# Design review: a nanobody against 8-oxo-dGTP diphosphatase

The target was an 8-oxo-dGTP diphosphatase from Thermodesulfobacteriota, or possibly one domain of it.

Target sequence: MKRFPVVAALITRGGKVFLARRPEGKLRGGLWEFPGGKLEEGEEPREALARELEEELGIKAKVGELLAEVEHDYPDVSIRLLCYACEILEGEPQPLEGQELGWFSPAEVDKLELAPADRLLWQRLRRAFPLQS

Starting nanobody (VHH): QVQLQESGGGLVQAGGSLRLSCTTSGLNSITYLLSWFRQAPGEEREFVGAILLMFESTDYADSVKGRFTISRDNAKNTFYLQMNSLKTEDTAVYYCAARPPFSDDEPGKPHYWGQGTQVTVSS

In silico complex, binder last:
Amino acid sequence: MKRFPVVAALITRGGKVFLARRPEGKLRGGLWEFPGGKLEEGEEPREALARELEEELGIKAKVGELLAEVEHDYPDVSIRLLCYACEILEGEPQPLEGQELGWFSPAEVDKLELAPADRLLWQRLRRAFPLQS
Amino acid sequence: QVQLQESGGGLVQAGGSLRLSCTTSGLNSITYLLSWFRQAPGEEREFVGAILLMFESTDYADSVKGRFTISRDNAKNTFYLQMNSLKTEDTAVYYCAARPPFSDDEPGKPHYWGQGTQVTVSS
């Protein structure tokens, strides 16, 4: 089964995580997700993520290391979601695609209605980067 | 390259307070775990507390919980250990440390260390 690559950004500020919610009436509308999108032909993943963040939010971001990767099978498509650490270099996120934007503590993210792949990603991030104790 | 430097140590009477600073450079990832450790004469180095940069989550050793607080400057180059209600048993050299980024199959431990700063609590 060929899996369709999708890139996503983990953006943090003051310990909160940036997420966006699709408008009601769109595919998966009303669900929260990490910002990102598909690769264009010939595009490298980090390049694609930088482009998507500028297009969707109007920000310039430094795309850092890959933090997590999850796979999810929808009835009509299978995806491979690649999550990168991102730092905003210029601008403030704007809802350029009509999305709702928010900054959430980890506990708040635990309670949000996330898209299915993004829920798996969030669970992976929480497991992979625990506190030392 | 990652560099860590502590400051703010000194002599203080029991019941007093001190704030230690750890100035950092080269921390270019939110996956770093920043920690404070301490070592009393003749003892092994012991964990005091930590902050995970990704979520700014903190944890503390039982012996300091409720008395010590870790915080970070919004500029992201300095993190602090606020030590309140100090006791003579808190006397030690205090070290800040940073654990580098790691994957699921290569769990890390503190890798970069500061030089240490002396805290002496007199009765």

The starting site comprised a hydrophobic patch (target L10, V17, P106 and W122) and the target's tail, F129 to S133. The binder met it mainly through CDR2, while S29 in CDR1 hydrogen-bonded to target E65. Numbering is sequential along each chain, without an antibody scheme.

All structures and binding effects were computed, so experiments might show something different.

## 1. R99Y and P110L

In CDR3, R99 grazed target Q132 and P110 had no steady contact. Introducing tyrosine and leucine weakened predicted binding. The variant could not be placed reliably, and neither substitution could be blamed alone. The starting design remained the current lead.

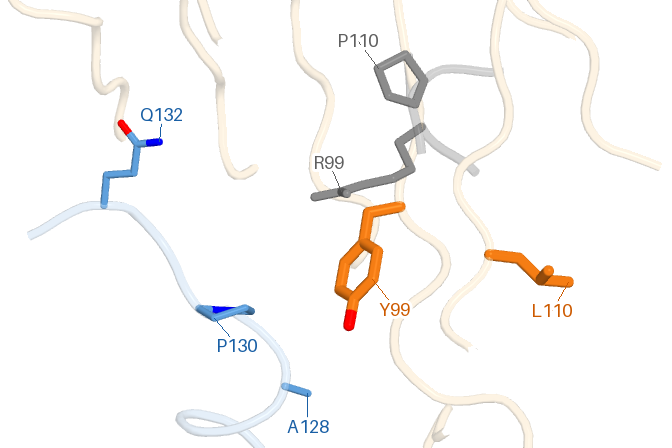
R99Y and P110L with target A128, P130 and Q132; old side chains are gray, new ones orange and target residues blue. Each close-up shows one of several predicted models, with close polar atoms joined by dashes; a bond that most other predictions lack is treated as absent in the text.

## 2. L33F and L52F

Binder L33 (CDR1) rested on target Q132, and binder L52 (CDR2) on target F129 and L131. With phenylalanine at both, predicted binding was weaker and the pose uncertain. The rings may have been too bulky beside the tail.

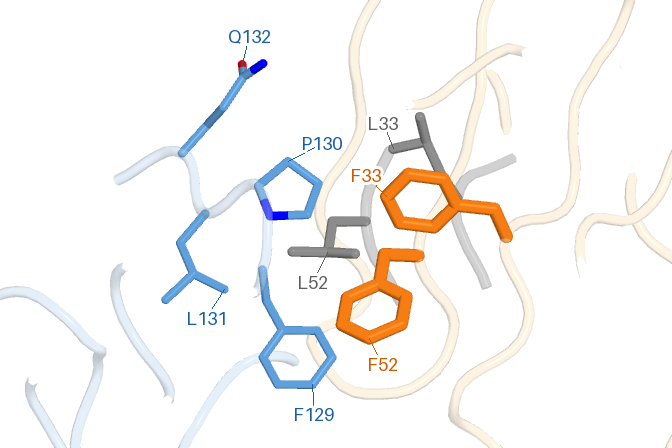
L33F and L52F with target F129 to Q132.

## 3. F102E

Glutamate replaced F102, a CDR3 residue that brushed target A128. Predicted binding weakened, and no dependable pose emerged. A charged group was probably a poor partner for this nonpolar spot.

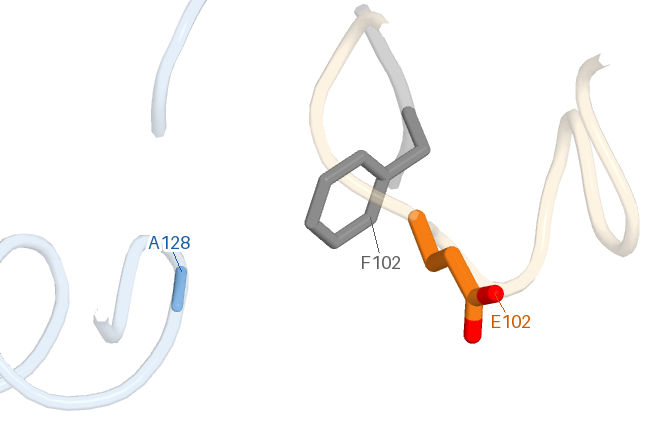
F102E overlaid on the earlier pose, with target A128.

## 4. S35G

S35 in CDR1 had no consistent target contact. Glycine there gave weaker predicted binding and an unsettled pose, which the contacts did not explain.

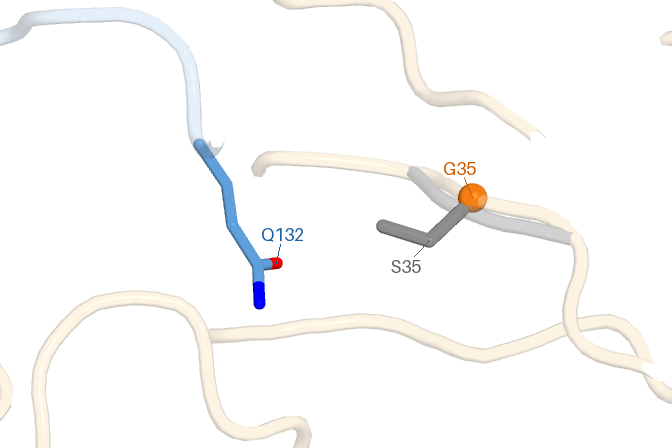
S35G overlaid on the earlier pose, with target Q132.

## 5. L52I and D104E

Binder L52, against target F129 and L131, became isoleucine, while D104 in CDR3, without a steady partner, became glutamate. The variant was predicted to bind more weakly, with no clear placement. Branching nearer the backbone at 52 may have spoiled the fit, though neither substitution was isolated.

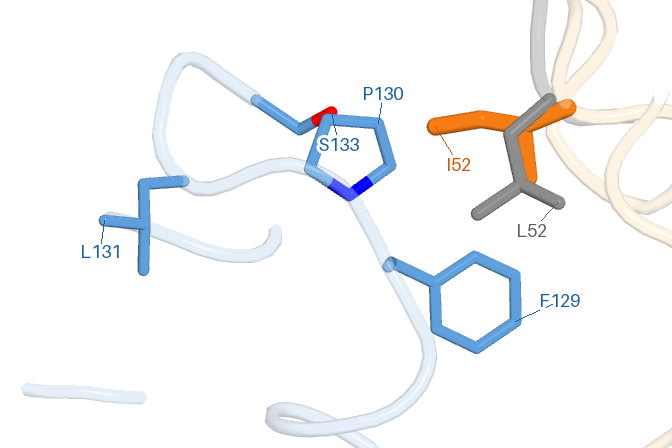
L52I with target F129, P130, L131 and S133.

## 6. S57F

S57 in CDR2 lay against target L131. Phenylalanine made predicted binding weaker and left the pose in doubt, perhaps because the tail offered little room for a ring.

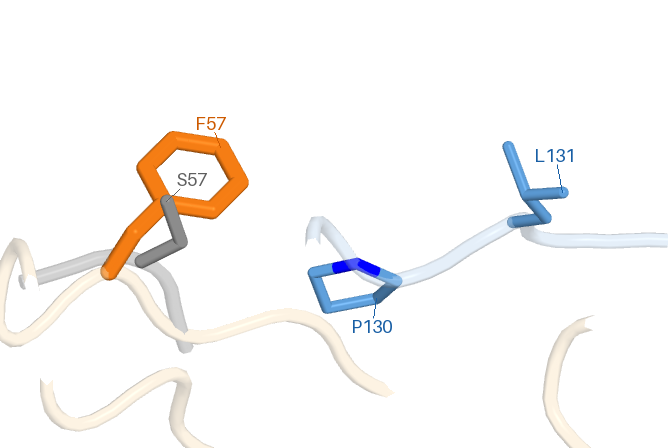
S57F with target P130 and L131.

## 7. I51V and L52I

This variant shortened I51 in CDR2, which skimmed target L131, and reshaped its neighbor L52, which met target F129 and L131. Predicted binding was weaker, without a trustworthy pose. Both variants containing L52I had lost ground, suggesting but not proving a preference for leucine.

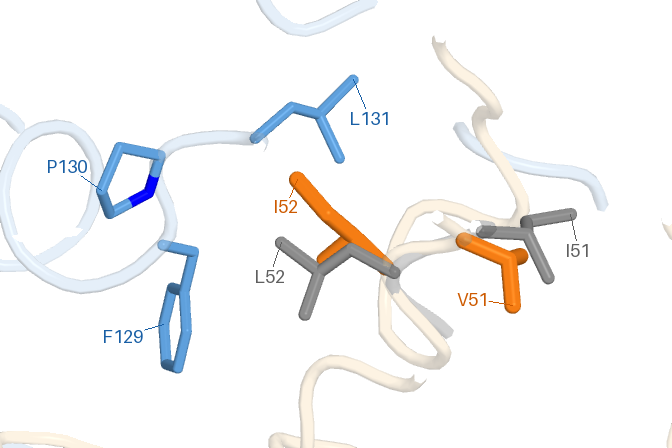
I51V and L52I with target F129, P130 and L131.

## 8. F55L

F55 in CDR2 sat among target V17, P106, W122 and R126. Leucine weakened predicted binding, and its position was unresolved. The smaller side chain probably covered this largely hydrophobic patch less well than the ring.

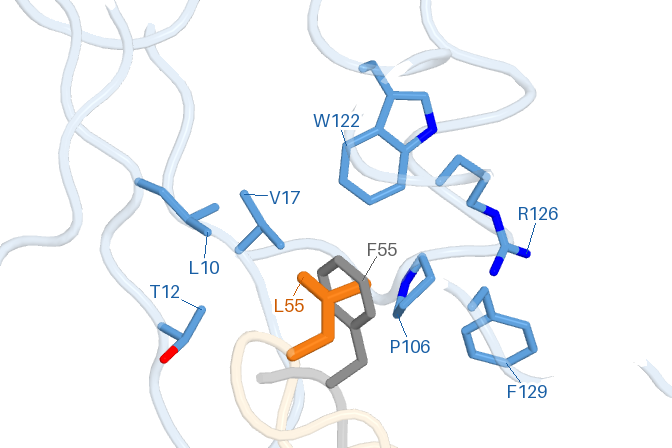
F55L with target V17, P106, W122 and R126.

## 9. S103P and D104L

Proline and leucine replaced S103 and D104, neither of which steadily engaged the target from CDR3. Predicted binding became far stronger, and this variant became the current lead.

Binder L104 lay against target R124, R127 and A128, while binder P103 just reached target L66 and L67. The pose shifted: binder L33 and L52 gained target P130, and L52 also gained target A128. Binder T31 and M54 left target F129, and binder S57 left target L131. Leucine plausibly suited the alanine and the arginines' nonpolar stems on this helix, and proline may have stiffened the loop, but their contributions were not separated.

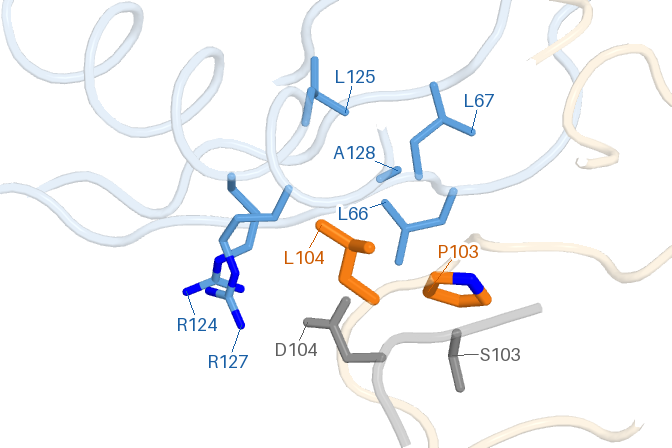
S103P and D104L with target L66, L67, R124, R127 and A128.

## 10. T31R and M54H

T31 in CDR1 hydrogen-bonded to target E65 and touched target L67. M54 in CDR2 contacted target L10 and L67, with a backbone hydrogen bond to target T12. Arginine and histidine left predicted binding far weaker and the pose undetermined. Losing threonine's compact hydroxyl, or putting a polar ring among leucines, could each have been responsible.

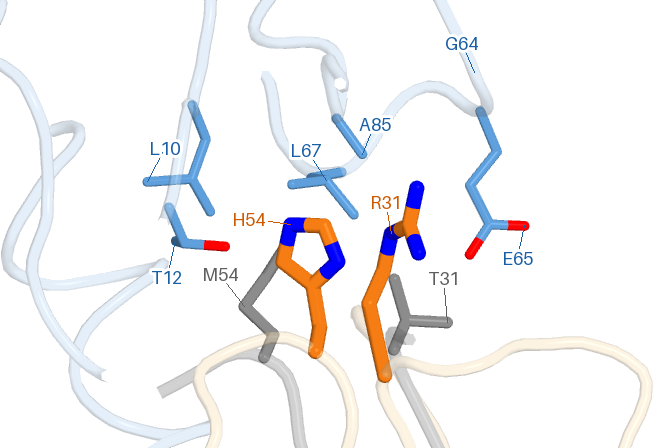
T31R and M54H with target L10, T12, E65 and L67.

## 11. F55L and P103V

Binder F55 now contacted target L10, T12, V17, P106, W122 and F129, while binder P103 grazed target L66 and L67. Changing them to leucine and valine gave weaker predicted binding.

Binder L55 kept only target T12 and F129, and V103 had no steady partner. Binder I30 gained target E87, but binder L52 lost target A128 and binder E56 lost target G14 and G15. Poorer coverage of the patch was a likely cause, consistent with F55L alone.

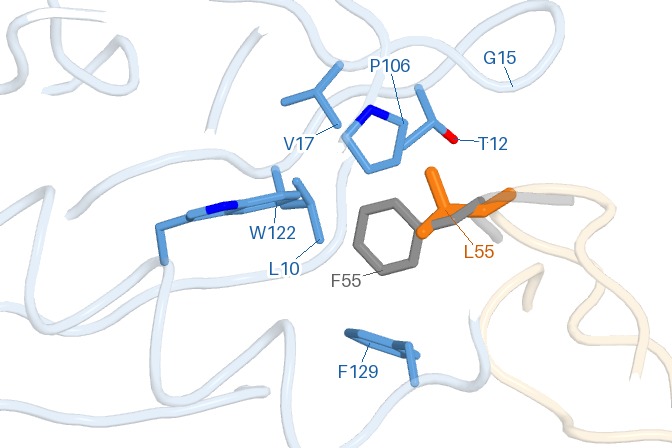
F55L with target L10, T12, V17, P106, W122 and F129.

## 12. F55E and L104I

Glutamate replaced binder F55 in the hydrophobic patch, and isoleucine replaced binder L104 against target R124, R127 and A128. Far weaker predicted binding followed, with no reliable pose. Burying a charge was probably costly, although L104I may have contributed.

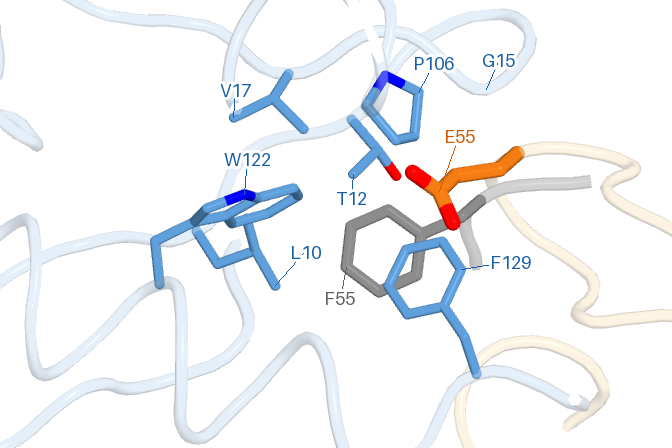
F55E overlaid on the earlier pose, with target V17, P106, W122 and F129.

## 13. F55M and S57F

Binder F55, in the patch, became methionine, and binder S57, now against target F129, became phenylalanine. Binding was predicted to be far weaker, and the complex was poorly defined. The result fitted the earlier, separate penalties for removing the ring at 55 and adding one at 57.

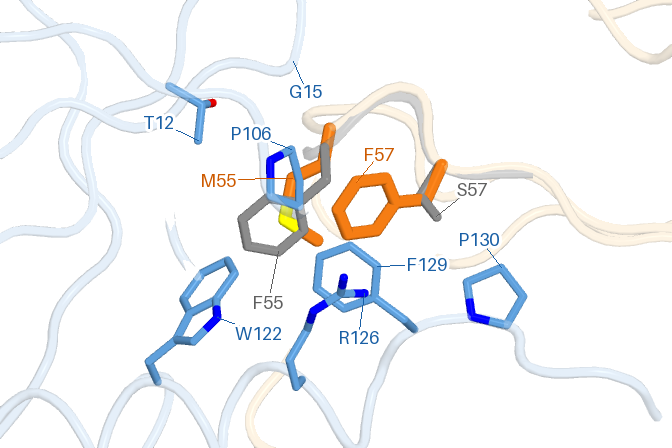
F55M and S57F overlaid on the earlier pose, with target P106, W122, F129 and P130.

## 14. F102I

In the current lead, binder F102 leaned on target L67, L125 and A128. Isoleucine weakened predicted binding. It made no lasting contact, presumably lacking the ring's reach across this nonpolar surface.

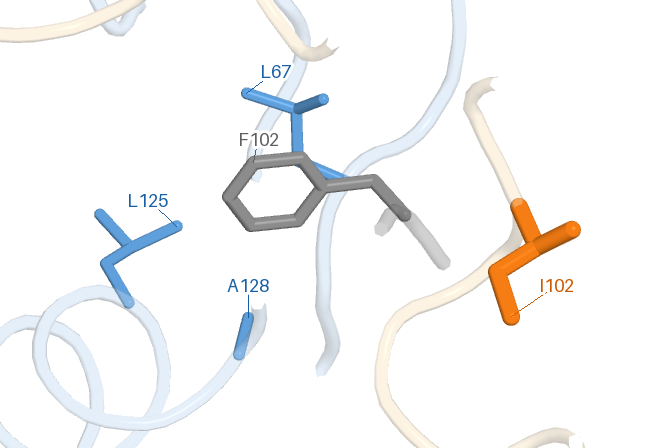
F102I with target L67, L125 and A128.

## 15. M54I and P101A

Isoleucine replaced binder M54, which touched target L10 and L67, and alanine replaced P101 in CDR3, which rested on target A128. Predicted binding was stronger, and both substitutions entered the current lead.

Binder I54 nestled against target L10 and T12, keeping the backbone hydrogen bond to T12. Binder A101 only brushed target A128, and binder D105 lost its salt bridge to target R124. Isoleucine may have fitted the target strand more snugly, or alanine may have relaxed CDR3; neither was tested alone.

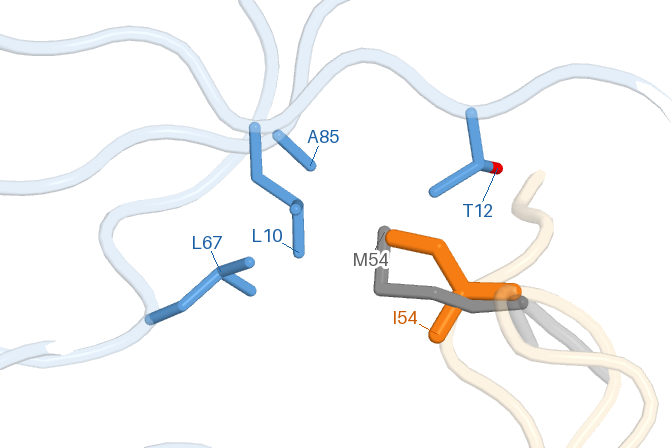
M54I with target L10, T12, L67 and A85.

## 16. I54F and F55Y

Binder I54, against target L10 and T12, became phenylalanine, and binder F55, in the patch, became tyrosine. The pair made predicted binding far weaker and yielded no credible pose. Crowding at 54 or a buried hydroxyl at 55 could have explained it.

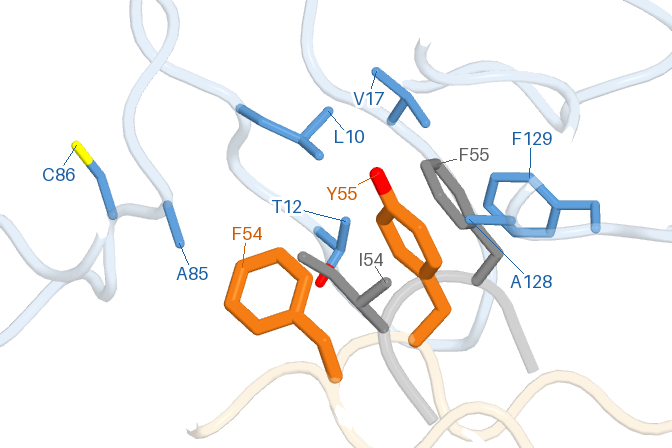
I54F and F55Y with target L10, T12, V17 and F129.

## 17. P100R

P100 in CDR3 made no steady target contact. With arginine there, predicted binding grew stronger, and the substitution was kept. R100 had no steady partner either, but the salt bridge from binder D105 to target R124 returned, suggesting an indirect effect on loop shape.

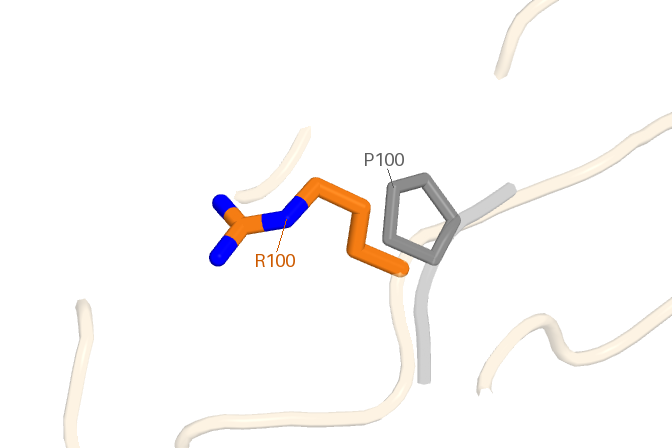
P100R, with no target residue close enough to draw.

## What the predictions favored

The best design carried M54I, P100R, P101A, S103P and D104L. Its predicted binding was far stronger than the starting design's, with moderate confidence in the modelled interface.

Final sequence: QVQLQESGGGLVQAGGSLRLSCTTSGLNSITYLLSWFRQAPGEEREFVGAILLIFESTDYADSVKGRFTISRDNAKNTFYLQMNSLKTEDTAVYYCAARRAFPLDEPGKPHYWGQGTQVTVSS

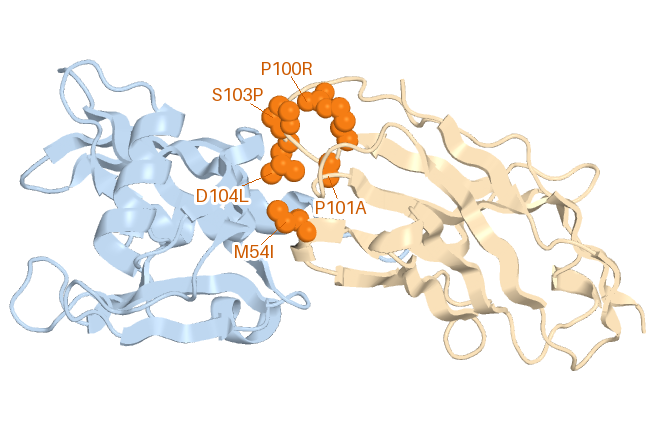
The final complex, with the target pale blue, the binder pale orange and side chains changed from the start as orange spheres.

The predictions favored closely fitted hydrophobic side chains in two binder loops. In CDR2, these were phenylalanine at 55 on the patch around target W122, isoleucine at 54 beside target L10 and T12, and leucine at 52 against target A128 to P130. In CDR3, they were phenylalanine at 102, spanning target L67, L125 and A128, and leucine at 104 on the helix, introduced together with proline at 103.

Polar contacts completed the interface: binder S29 and T31 hydrogen-bonded to target E65, binder D59 to the backbone of target Q132, and binder D105 paired with target R124, perhaps helped by arginine at 100.

The predictions disfavored replacing either phenylalanine, adding a ring at 57 or placing glycine at 35. On evidence from paired substitutions only, they also disfavored rings at 33, 52 or 54, isoleucine at 52 and arginine at 31.